# Designing an antibody Fv against a DUF4326 domain-containing protein

Target, a DUF4326 domain-containing protein: MCKVLNAGAVGKRTSATQVYIGHPSTWGNPFVIGRDGSRAEVIAKYRAWIVAQPALVKALDELRGRDLVCWCAPLACHGDVLVDLANRR

Starting Fv, numbered sequentially along each chain: VH: QLQLQESGPGLVKPSETLTLTCTVSGGSISSGGNFWVWIRQPPGKGLEWIGHIFYSGSTYYNPSLKSRVTVSVDTSKNQFSLKLNSVAATDTALYYCARDYDSEYGSGIDIWGQGTLVTVSS VL: QSALTQPASVSGSPGQSITISCTGTSSDGVNLAYASWYQQHPGKAPELMIYKARYRPSGVSDRFSGSKSGNTASLTISGLQAEDEADYYCSSITLSNIAVFGGGTKLTVL

Modelled complex:
Amino acid sequence: MCKVLNAGAVGKRTSATQVYIGHPSTWGNPFVIGRDGSRAEVIAKYRAWIVAQPALVKALDELRGRDLVCWCAPLACHGDVLVDLANRR
Amino acid sequence: QLQLQESGPGLVKPSETLTLTCTVSGGSISSGGNFWVWIRQPPGKGLEWIGHIFYSGSTYYNPSLKSRVTVSVDTSKNQFSLKLNSVAATDTALYYCARDYDSEYGSGIDIWGQGTLVTVSS
Amino acid sequence: QSALTQPASVSGSPGQSITISCTGTSSDGVNLAYASWYQQHPGKAPELMIYKARYRPSGVSDRFSGSKSGNTASLTISGLQAEDEADYYCSSITLSNIAVFGGGTKLTVL
Repeated sequence: MCKVLNAGAVGKRTSATQVYIGHPSTWGNPFVIGRDGSRAEVIAKYRAWIVAQPALVKALDELRGRDLVCWCAPLACHGDVLVDLANRR
Repeated sequence: QLQLQESGPGLVKPSETLTLTCTVSGGSISSGGNFWVWIRQPPGKGLEWIGHIFYSGSTYYNPSLKSRVTVSVDTSKNQFSLKLNSVAATDTALYYCARDYDSEYGSGIDIWGQGTLVTVSS
Repeated sequence: QSALTQPASVSGSPGQSITISCTGTSSDGVNLAYASWYQQHPGKAPELMIYKARYRPSGVSDRFSGSKSGNTASLTISGLQAEDEADYYCSSITLSNIAVFGGGTKLTVL
């Protein structure tokens, strides 16, 4: 099952089945812990925000079936939202 | 504190290869969250992003320069480098190296070198 | 052509507020939620003023604020001071993870 991996654990090169989702990629979380709320609150804001982004919604198919890589894992993060949304039917 | 310093030739002849090196001090080039960037600025003109290297070692380049540019990292020397092939007068610019930082508490290109002027001239 | 369009210049008097716009073109897929703003004084390297469209790094005056609406990011400087006279650049990321800078805006304080 597709999952969120820690960038430090993945190593130097992202495989063809992995996608980086942190800054500076288009998938980064625009909400900042502390400034926009707790970790849980910024994740909730990300979920509400990304479904209103037509270009990103269209691009979610590119994430389907792939492991998502960021610095946040194994802590909860915006990658959990992306895994859920990209792998919906 | 993390600091960046460009080094390399100030004068390069047309059609030759420009090679610049950025030395990272006050921190490791391999530290998580750090992404390494080259940016240039022709005299009197705006900033132009050249390329950056992702955490994974993957590189992304300005499409207008992609056929001529290479960015690389040498972890043993704590340096990253720019090569720009087949230079022309339009490549005359002030070249910056920079750090693009990824953190859940902040992000962005927050540390810049001083810049090094490269003139392409016969 | 840059994928981000800024006015070439803006001006204001001390104490006024000014706004610099940064508009993405739809064909380049630029996401302004990640917009950054940089201030550059003559002879100096750029300095990060705003990230993620609206946040200030530590040490940046609260006279600088950022916002985003649609495909336009805005930098607002309130209480304009002579030291704010500089060039200002916006930047963001495309869907292809390509970074872009706007053409820059010269701010003159009259």

All structures and outcomes here are computed predictions, untested by experiment.

## Trial 1: light-chain N to S at position 97

Does this replacement favour or disfavour binding?

Result: It is predicted to favour binding strongly. Like asparagine, serine rests against target S25 and hydrogen-bonds to the T26 backbone, so the shorter side chain may simply fit this loop more easily. The variant becomes the parent, the design on which further replacements are made.

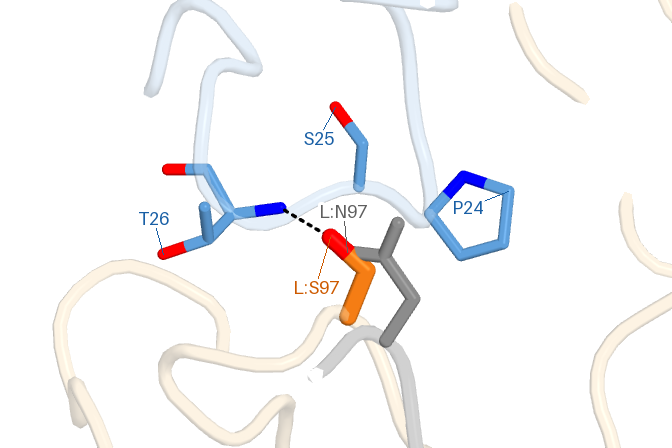
Light-chain N (gray) to S (orange) at position 97, with target P24, S25 and T26 in blue. In every panel, a dashed line is a polar contact in that particular model; the description keeps to bonds found in a majority of the models.

## Trial 2: heavy-chain Y to F at position 55, light-chain L to Y at position 32

Is this variant predicted to bind more strongly than the parent?

Result: No, it appears to bind far more weakly and is dropped. Heavy-chain F55 still meets target W71, and light-chain position 32 has no stable contact either way. Nearby, light-chain Y34 trades its hydrogen bond to the target T26 backbone for one to N29. The loop may have shifted, but neither replacement can be singled out.

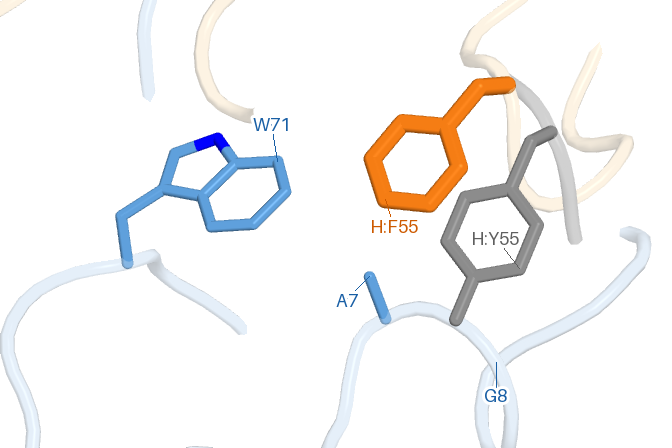
Heavy-chain Y to F at position 55, with target A7, G8 and W71.

## Trial 3: heavy-chain D to I at position 100, light-chain A to T at position 33

Does this variant bind more tightly or more loosely than the parent?

Result: Far more loosely, by prediction, so the parent stays. Heavy-chain D100 hydrogen-bonds to target H23, and light-chain A33 sits against target P30 and W49. The variant cannot be placed reliably. Isoleucine's side chain cannot make that bond, and threonine may crowd the two rings.

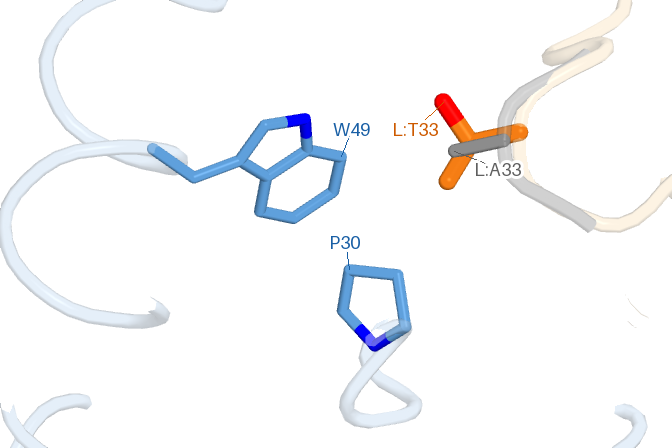
Light-chain A to T at position 33, with target P30 and W49.

## Trial 4: light-chain I to V at position 93

How does this variant compare with the parent?

Result: It probably matches the parent, which is retained. Isoleucine touches target P24, whereas valine touches S25. Either branched, nonpolar side chain seems to suit this spot.

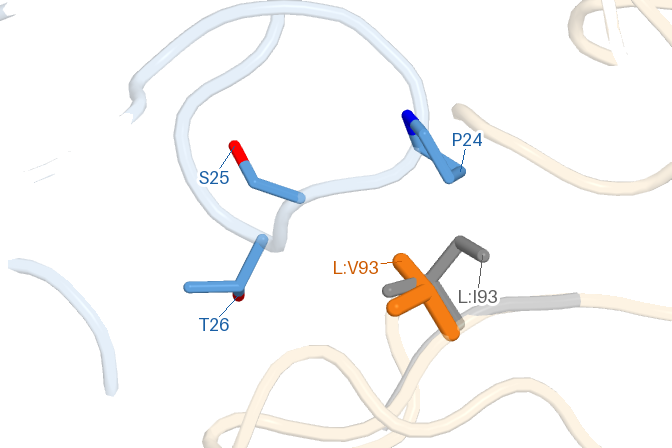
Light-chain I to V at position 93, with target P24, S25 and T26.

## Trial 5: heavy-chain G to E at position 33, light-chain K to E at position 52

Would this variant be preferred over the parent?

Result: No, the parent is predicted to bind far better and stays. Its heavy-chain G33 only grazes target W71, while light-chain K52 hydrogen-bonds to the target N29 backbone and lies along P30 and V32. The variant has no dependable modelled position. Glutamate cannot donate lysine's hydrogen bond, though losing the flexible glycine could also matter.

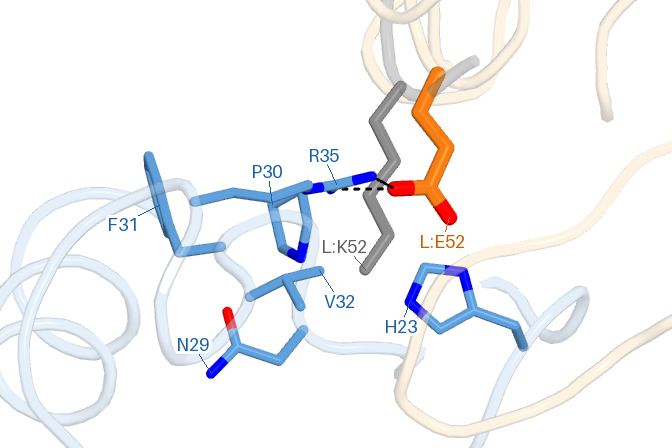
Light-chain K to E at position 52, with target N29, P30 and V32.

## Trial 6: light-chain Y to H at position 34

Would you keep this variant or drop it?

Result: Either would do, as predicted binding hardly shifts; the parent stays. Histidine keeps the hydrogen bond to the target G28 backbone and the contacts with G28 and P30, but gives up T26 and W49. Tyrosine's longer reach therefore seems dispensable.

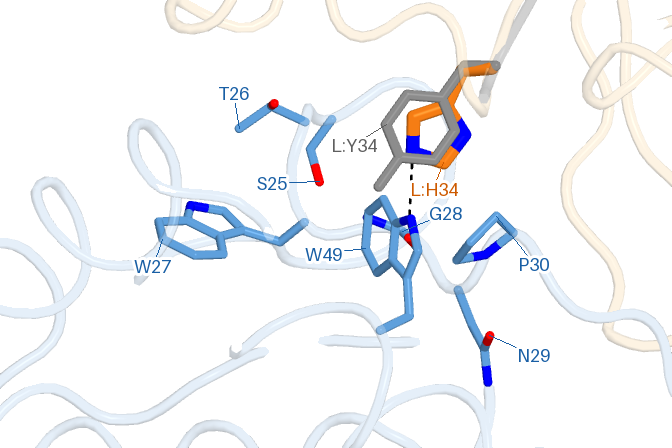
Light-chain Y to H at position 34, with target T26, G28, P30 and W49.

## Trial 7: light-chain I to Q at position 93

Does this replacement favour or disfavour binding?

Result: It is predicted to disfavour binding strongly and is discarded. Isoleucine leans on target P24, and with glutamine no convincing complex emerges. Since valine is tolerated, a longer, polar side chain probably suits the proline's nonpolar ring poorly.

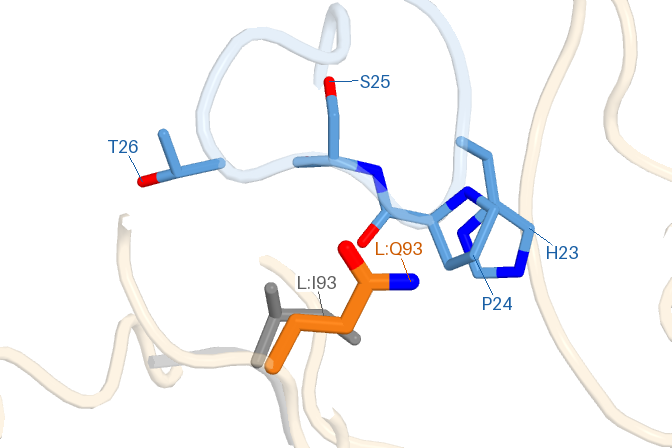
Light-chain I to Q at position 93, overlaid on the parent's pose, with target P24, S25 and T26.

## Trial 8: heavy-chain G to M at position 33 and D to N at position 100, light-chain S to L at position 97

Is this variant predicted to bind more strongly?

Result: No, it appears far weaker and is dropped. Its placement is uncertain, so only the parent offers clues. Methionine adds bulk near target W71, asparagine removes the charge beside target H23, and leucine displaces a small polar partner of target T26. Any of these could contribute.

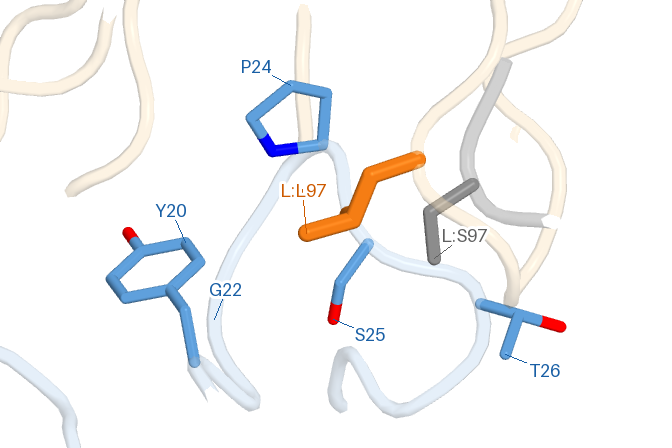
Light-chain S to L at position 97, overlaid on the parent's pose, with target P24, S25 and T26.

## Trial 9: heavy-chain F to L at position 35, light-chain R to N at position 54

Is binding tighter or looser with this pair?

Result: It is computed to be much looser, and the parent stands. Heavy-chain F35 contacts target Y20 and P24, and light-chain R54 forms a salt bridge with target D36. The variant yields no reliable complex. Neutral asparagine cannot preserve the bridge, but its effect is inseparable from leucine's.

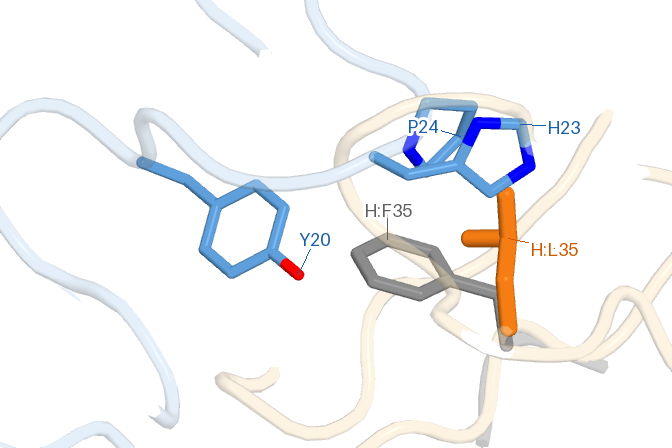
Heavy-chain F to L at position 35, overlaid on the parent's pose, with target Y20, H23 and P24.

## Trial 10: heavy-chain F to I at position 35 and S to N at position 103, light-chain Y to L at position 34

How does this variant fare against the parent?

Result: It probably outperforms the parent, and all three replacements carry forward. Heavy-chain I35 keeps target P24 but loses Y20, and heavy-chain position 103 still has no lasting contact. Light-chain L34 covers target T26, G28 and P30 without tyrosine's hydrogen bonds or W49 contact, while light-chain N31 gains a bond to the target T26 backbone. The benefit may come from this combined repacking.

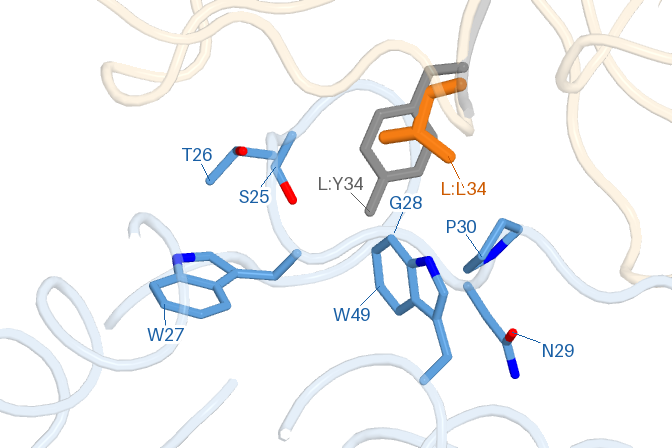
Light-chain Y to L at position 34, with target T26, G28, P30 and W49.

## Trial 11: heavy-chain Y to S at position 105, light-chain Y to S at position 55

Would this variant be preferred for engaging the target?

Result: No, the parent is expected to bind better and is kept. Heavy-chain Y105 rests on target I33, while light-chain Y55 lies against target V32 and R35 and hydrogen-bonds to D36. The serines scarcely reach this loop. Two other hydrogen bonds to target R35 vanish, and light-chain R54 now sits near it, where like charges may repel.

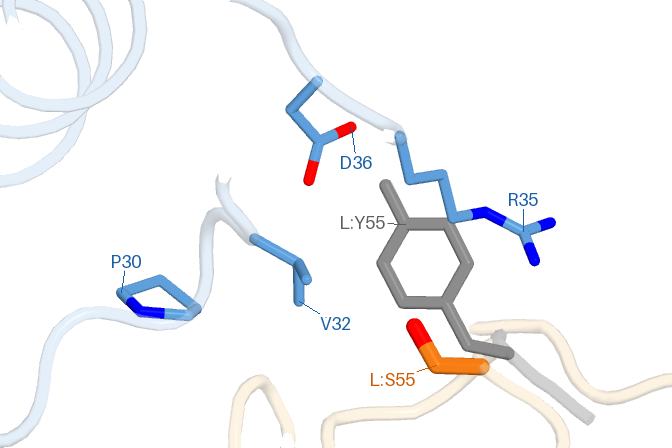
Light-chain Y to S at position 55, with target V32, R35 and D36.

## Trial 12: heavy-chain S to A at position 56, light-chain L to W at position 34

Should this variant be kept or dropped?

Result: Drop it; predicted binding suffers badly. Heavy-chain A56 retains target K12 and adds a backbone hydrogen bond with R13. Light-chain W34 contacts target N29 instead of T26, and light-chain N31 and I93 also lose target T26. The bulky indole may disturb this patch, although it is not tested alone.

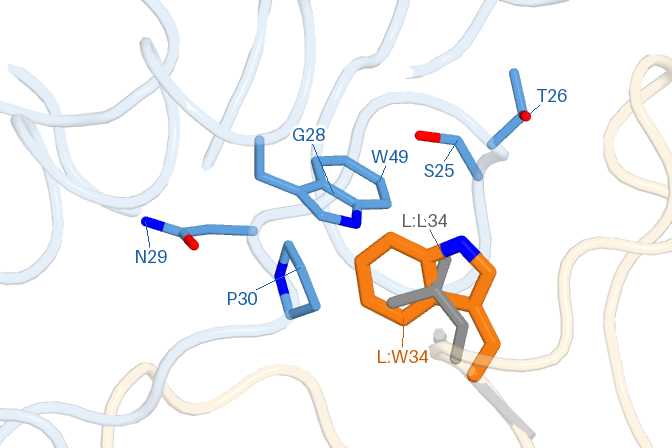
Light-chain L to W at position 34, with target T26, G28, N29 and P30.

## Trial 13: light-chain S to N at position 97

Does restoring asparagine favour or disfavour binding?

Result: It is predicted to disfavour binding, so serine stays. Both residues touch target S25 and hydrogen-bond to the T26 backbone, and changes elsewhere are mixed. The contacts give no clear explanation, but the preference agrees with trial 1.

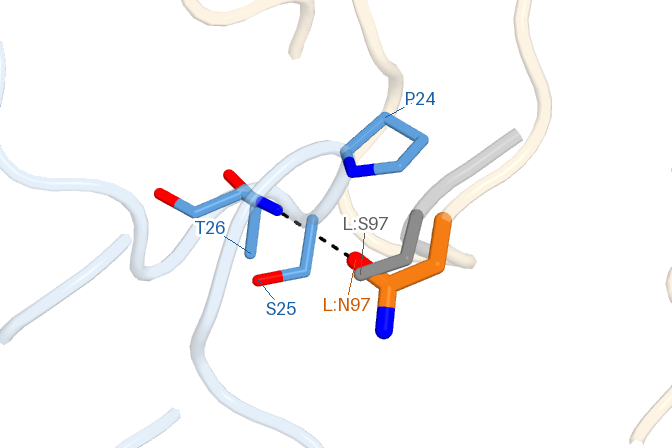
Light-chain S to N at position 97, with target P24, S25 and T26.

## Trial 14: light-chain L to G at position 34

Is this variant predicted to bind more strongly?

Result: No, it appears to bind much more weakly and is set aside. Leucine covers target T26, G28 and P30, whereas the glycine variant finds no dependable placement. Removing the side chain probably leaves a gap and loosens the binder's loop.

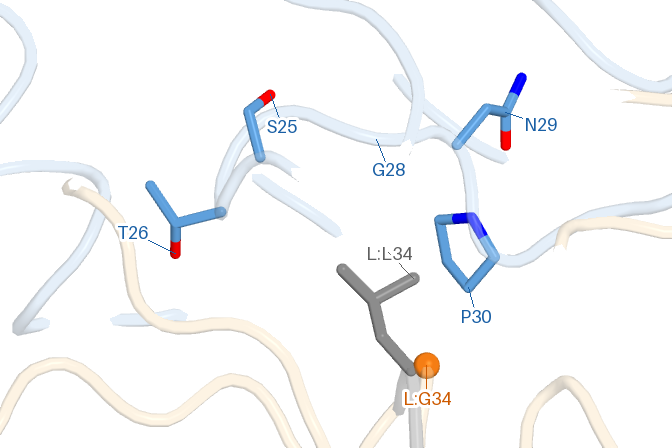
Light-chain L to G at position 34, overlaid on the parent's pose, with target T26, G28 and P30.

## Trial 15: heavy-chain G to W at position 106, light-chain I to V at position 93

Does this variant bind more tightly or more loosely than the parent?

Result: More tightly, by prediction, and it becomes the parent. Heavy-chain G106 brushes target V32, while tryptophan there has no consistent contact. Light-chain V93 meets target P24, S25 and T26, as isoleucine does in the outgoing parent. These contacts do not explain the gain, and valine's neutral result in trial 4 comes from a different parent.

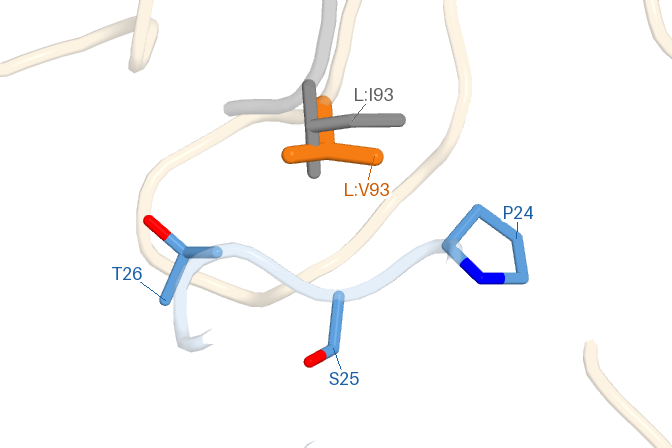
Light-chain I to V at position 93, with target P24, S25 and T26.

## Trial 16: heavy-chain Y to E at position 101, light-chain S to K at position 97

How does this pair affect the binder?

Result: The variant probably falls far short of the parent and is dropped. Heavy-chain Y101 only skims target H23, while light-chain S97 fits against target S25 and T26. No trustworthy complex is modelled. Lysine may be too long for serine's niche, and either new charge could be poorly accommodated.

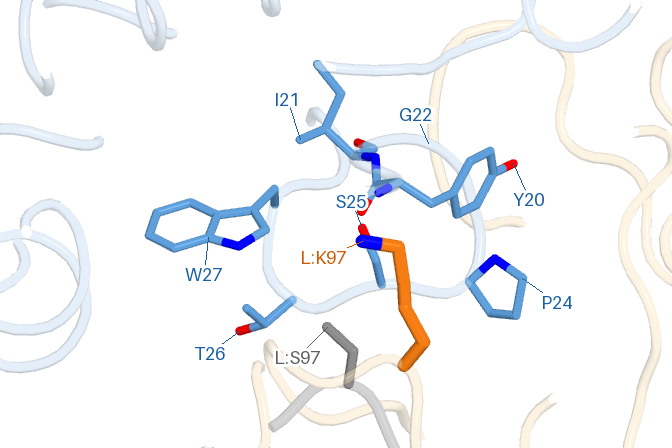
Light-chain S to K at position 97, overlaid on the parent's pose, with target P24, S25 and T26.

## Trial 17: heavy-chain Y to H at position 55, light-chain A to L at position 99

Would this variant be preferred over the parent?

Result: Yes, it is predicted to bind better, and both replacements carry forward. Heavy-chain Y55 contacts target G8 and W71 and hydrogen-bonds to the G8 backbone; histidine merely grazes both. Light-chain L99 reaches target P24, where alanine has no stable contact. That added nonpolar packing may help, though neither replacement is isolated.

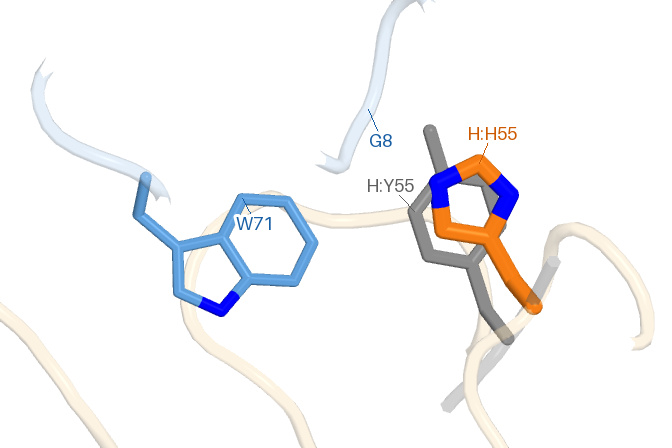
Heavy-chain Y to H at position 55, with target G8 and W71.

## Trial 18: heavy-chain E to V at position 104, light-chain L to F at position 34

Would you keep this variant or drop it?

Result: Drop it; predicted binding falls sharply. Heavy-chain E104 forms a salt bridge with target R39, touches I33 and C72, and shares a backbone hydrogen bond with I33. The variant cannot be positioned with confidence. Valine forfeits the charge, and phenylalanine may fit target T26, G28 and P30 less well than leucine.

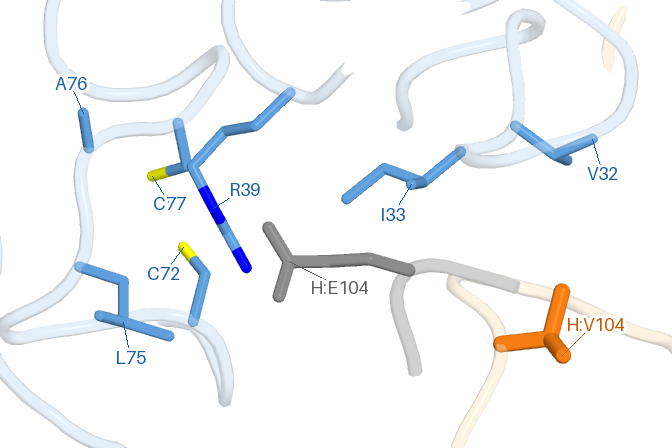
Heavy-chain E to V at position 104, overlaid on the parent's pose, with target I33, R39 and C72.

## The final design

The best design comes from trial 17 and is predicted to bind far better than the start. Its replacements give it heavy-chain I35, H55, N103 and W106 and light-chain L34, V93, S97 and L99.

Final sequence: VH: QLQLQESGPGLVKPSETLTLTCTVSGGSISSGGNIWVWIRQPPGKGLEWIGHIFHSGSTYYNPSLKSRVTVSVDTSKNQFSLKLNSVAATDTALYYCARDYDNEYWSGIDIWGQGTLVTVSS VL: QSALTQPASVSGSPGQSITISCTGTSSDGVNLALASWYQQHPGKAPELMIYKARYRPSGVSDRFSGSKSGNTASLTISGLQAEDEADYYCSSVTLSSILVFGGGTKLTVL

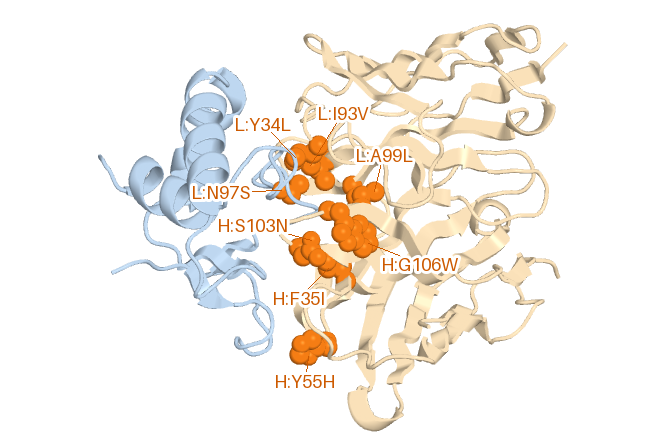
The final complex, with the target pale blue, the binder pale orange and side chains that differ from the start as orange spheres.

## What does this target want from a binder?

Along target P24 to P30, the predictions favour compact light-chain side chains. Single replacements support serine over asparagine at position 97, isoleucine or valine over glutamine at 93, and leucine over glycine at 34, where tyrosine and histidine also serve in an earlier design. Light-chain A33 and L99 add nonpolar contacts with the target's two prolines.

Around this patch, the favoured designs keep heavy-chain acids: D100 for target H23, D102 for target Y20 and H23, and E104 for target R39. Light-chain K52 and R54 offer basic groups to the target N29 backbone and D36. Aromatic rings supply further packing, with heavy-chain F54 against target Y20 and W71, heavy-chain Y105 against target I33, and light-chain Y55 against target V32 and R35.

The predictions lean against removing the charged partners, shrinking both tyrosines to serine, or placing tryptophan at light-chain position 34 or a large residue at light-chain position 97. These cautions are less certain, because they rest on trials with several replacements at once.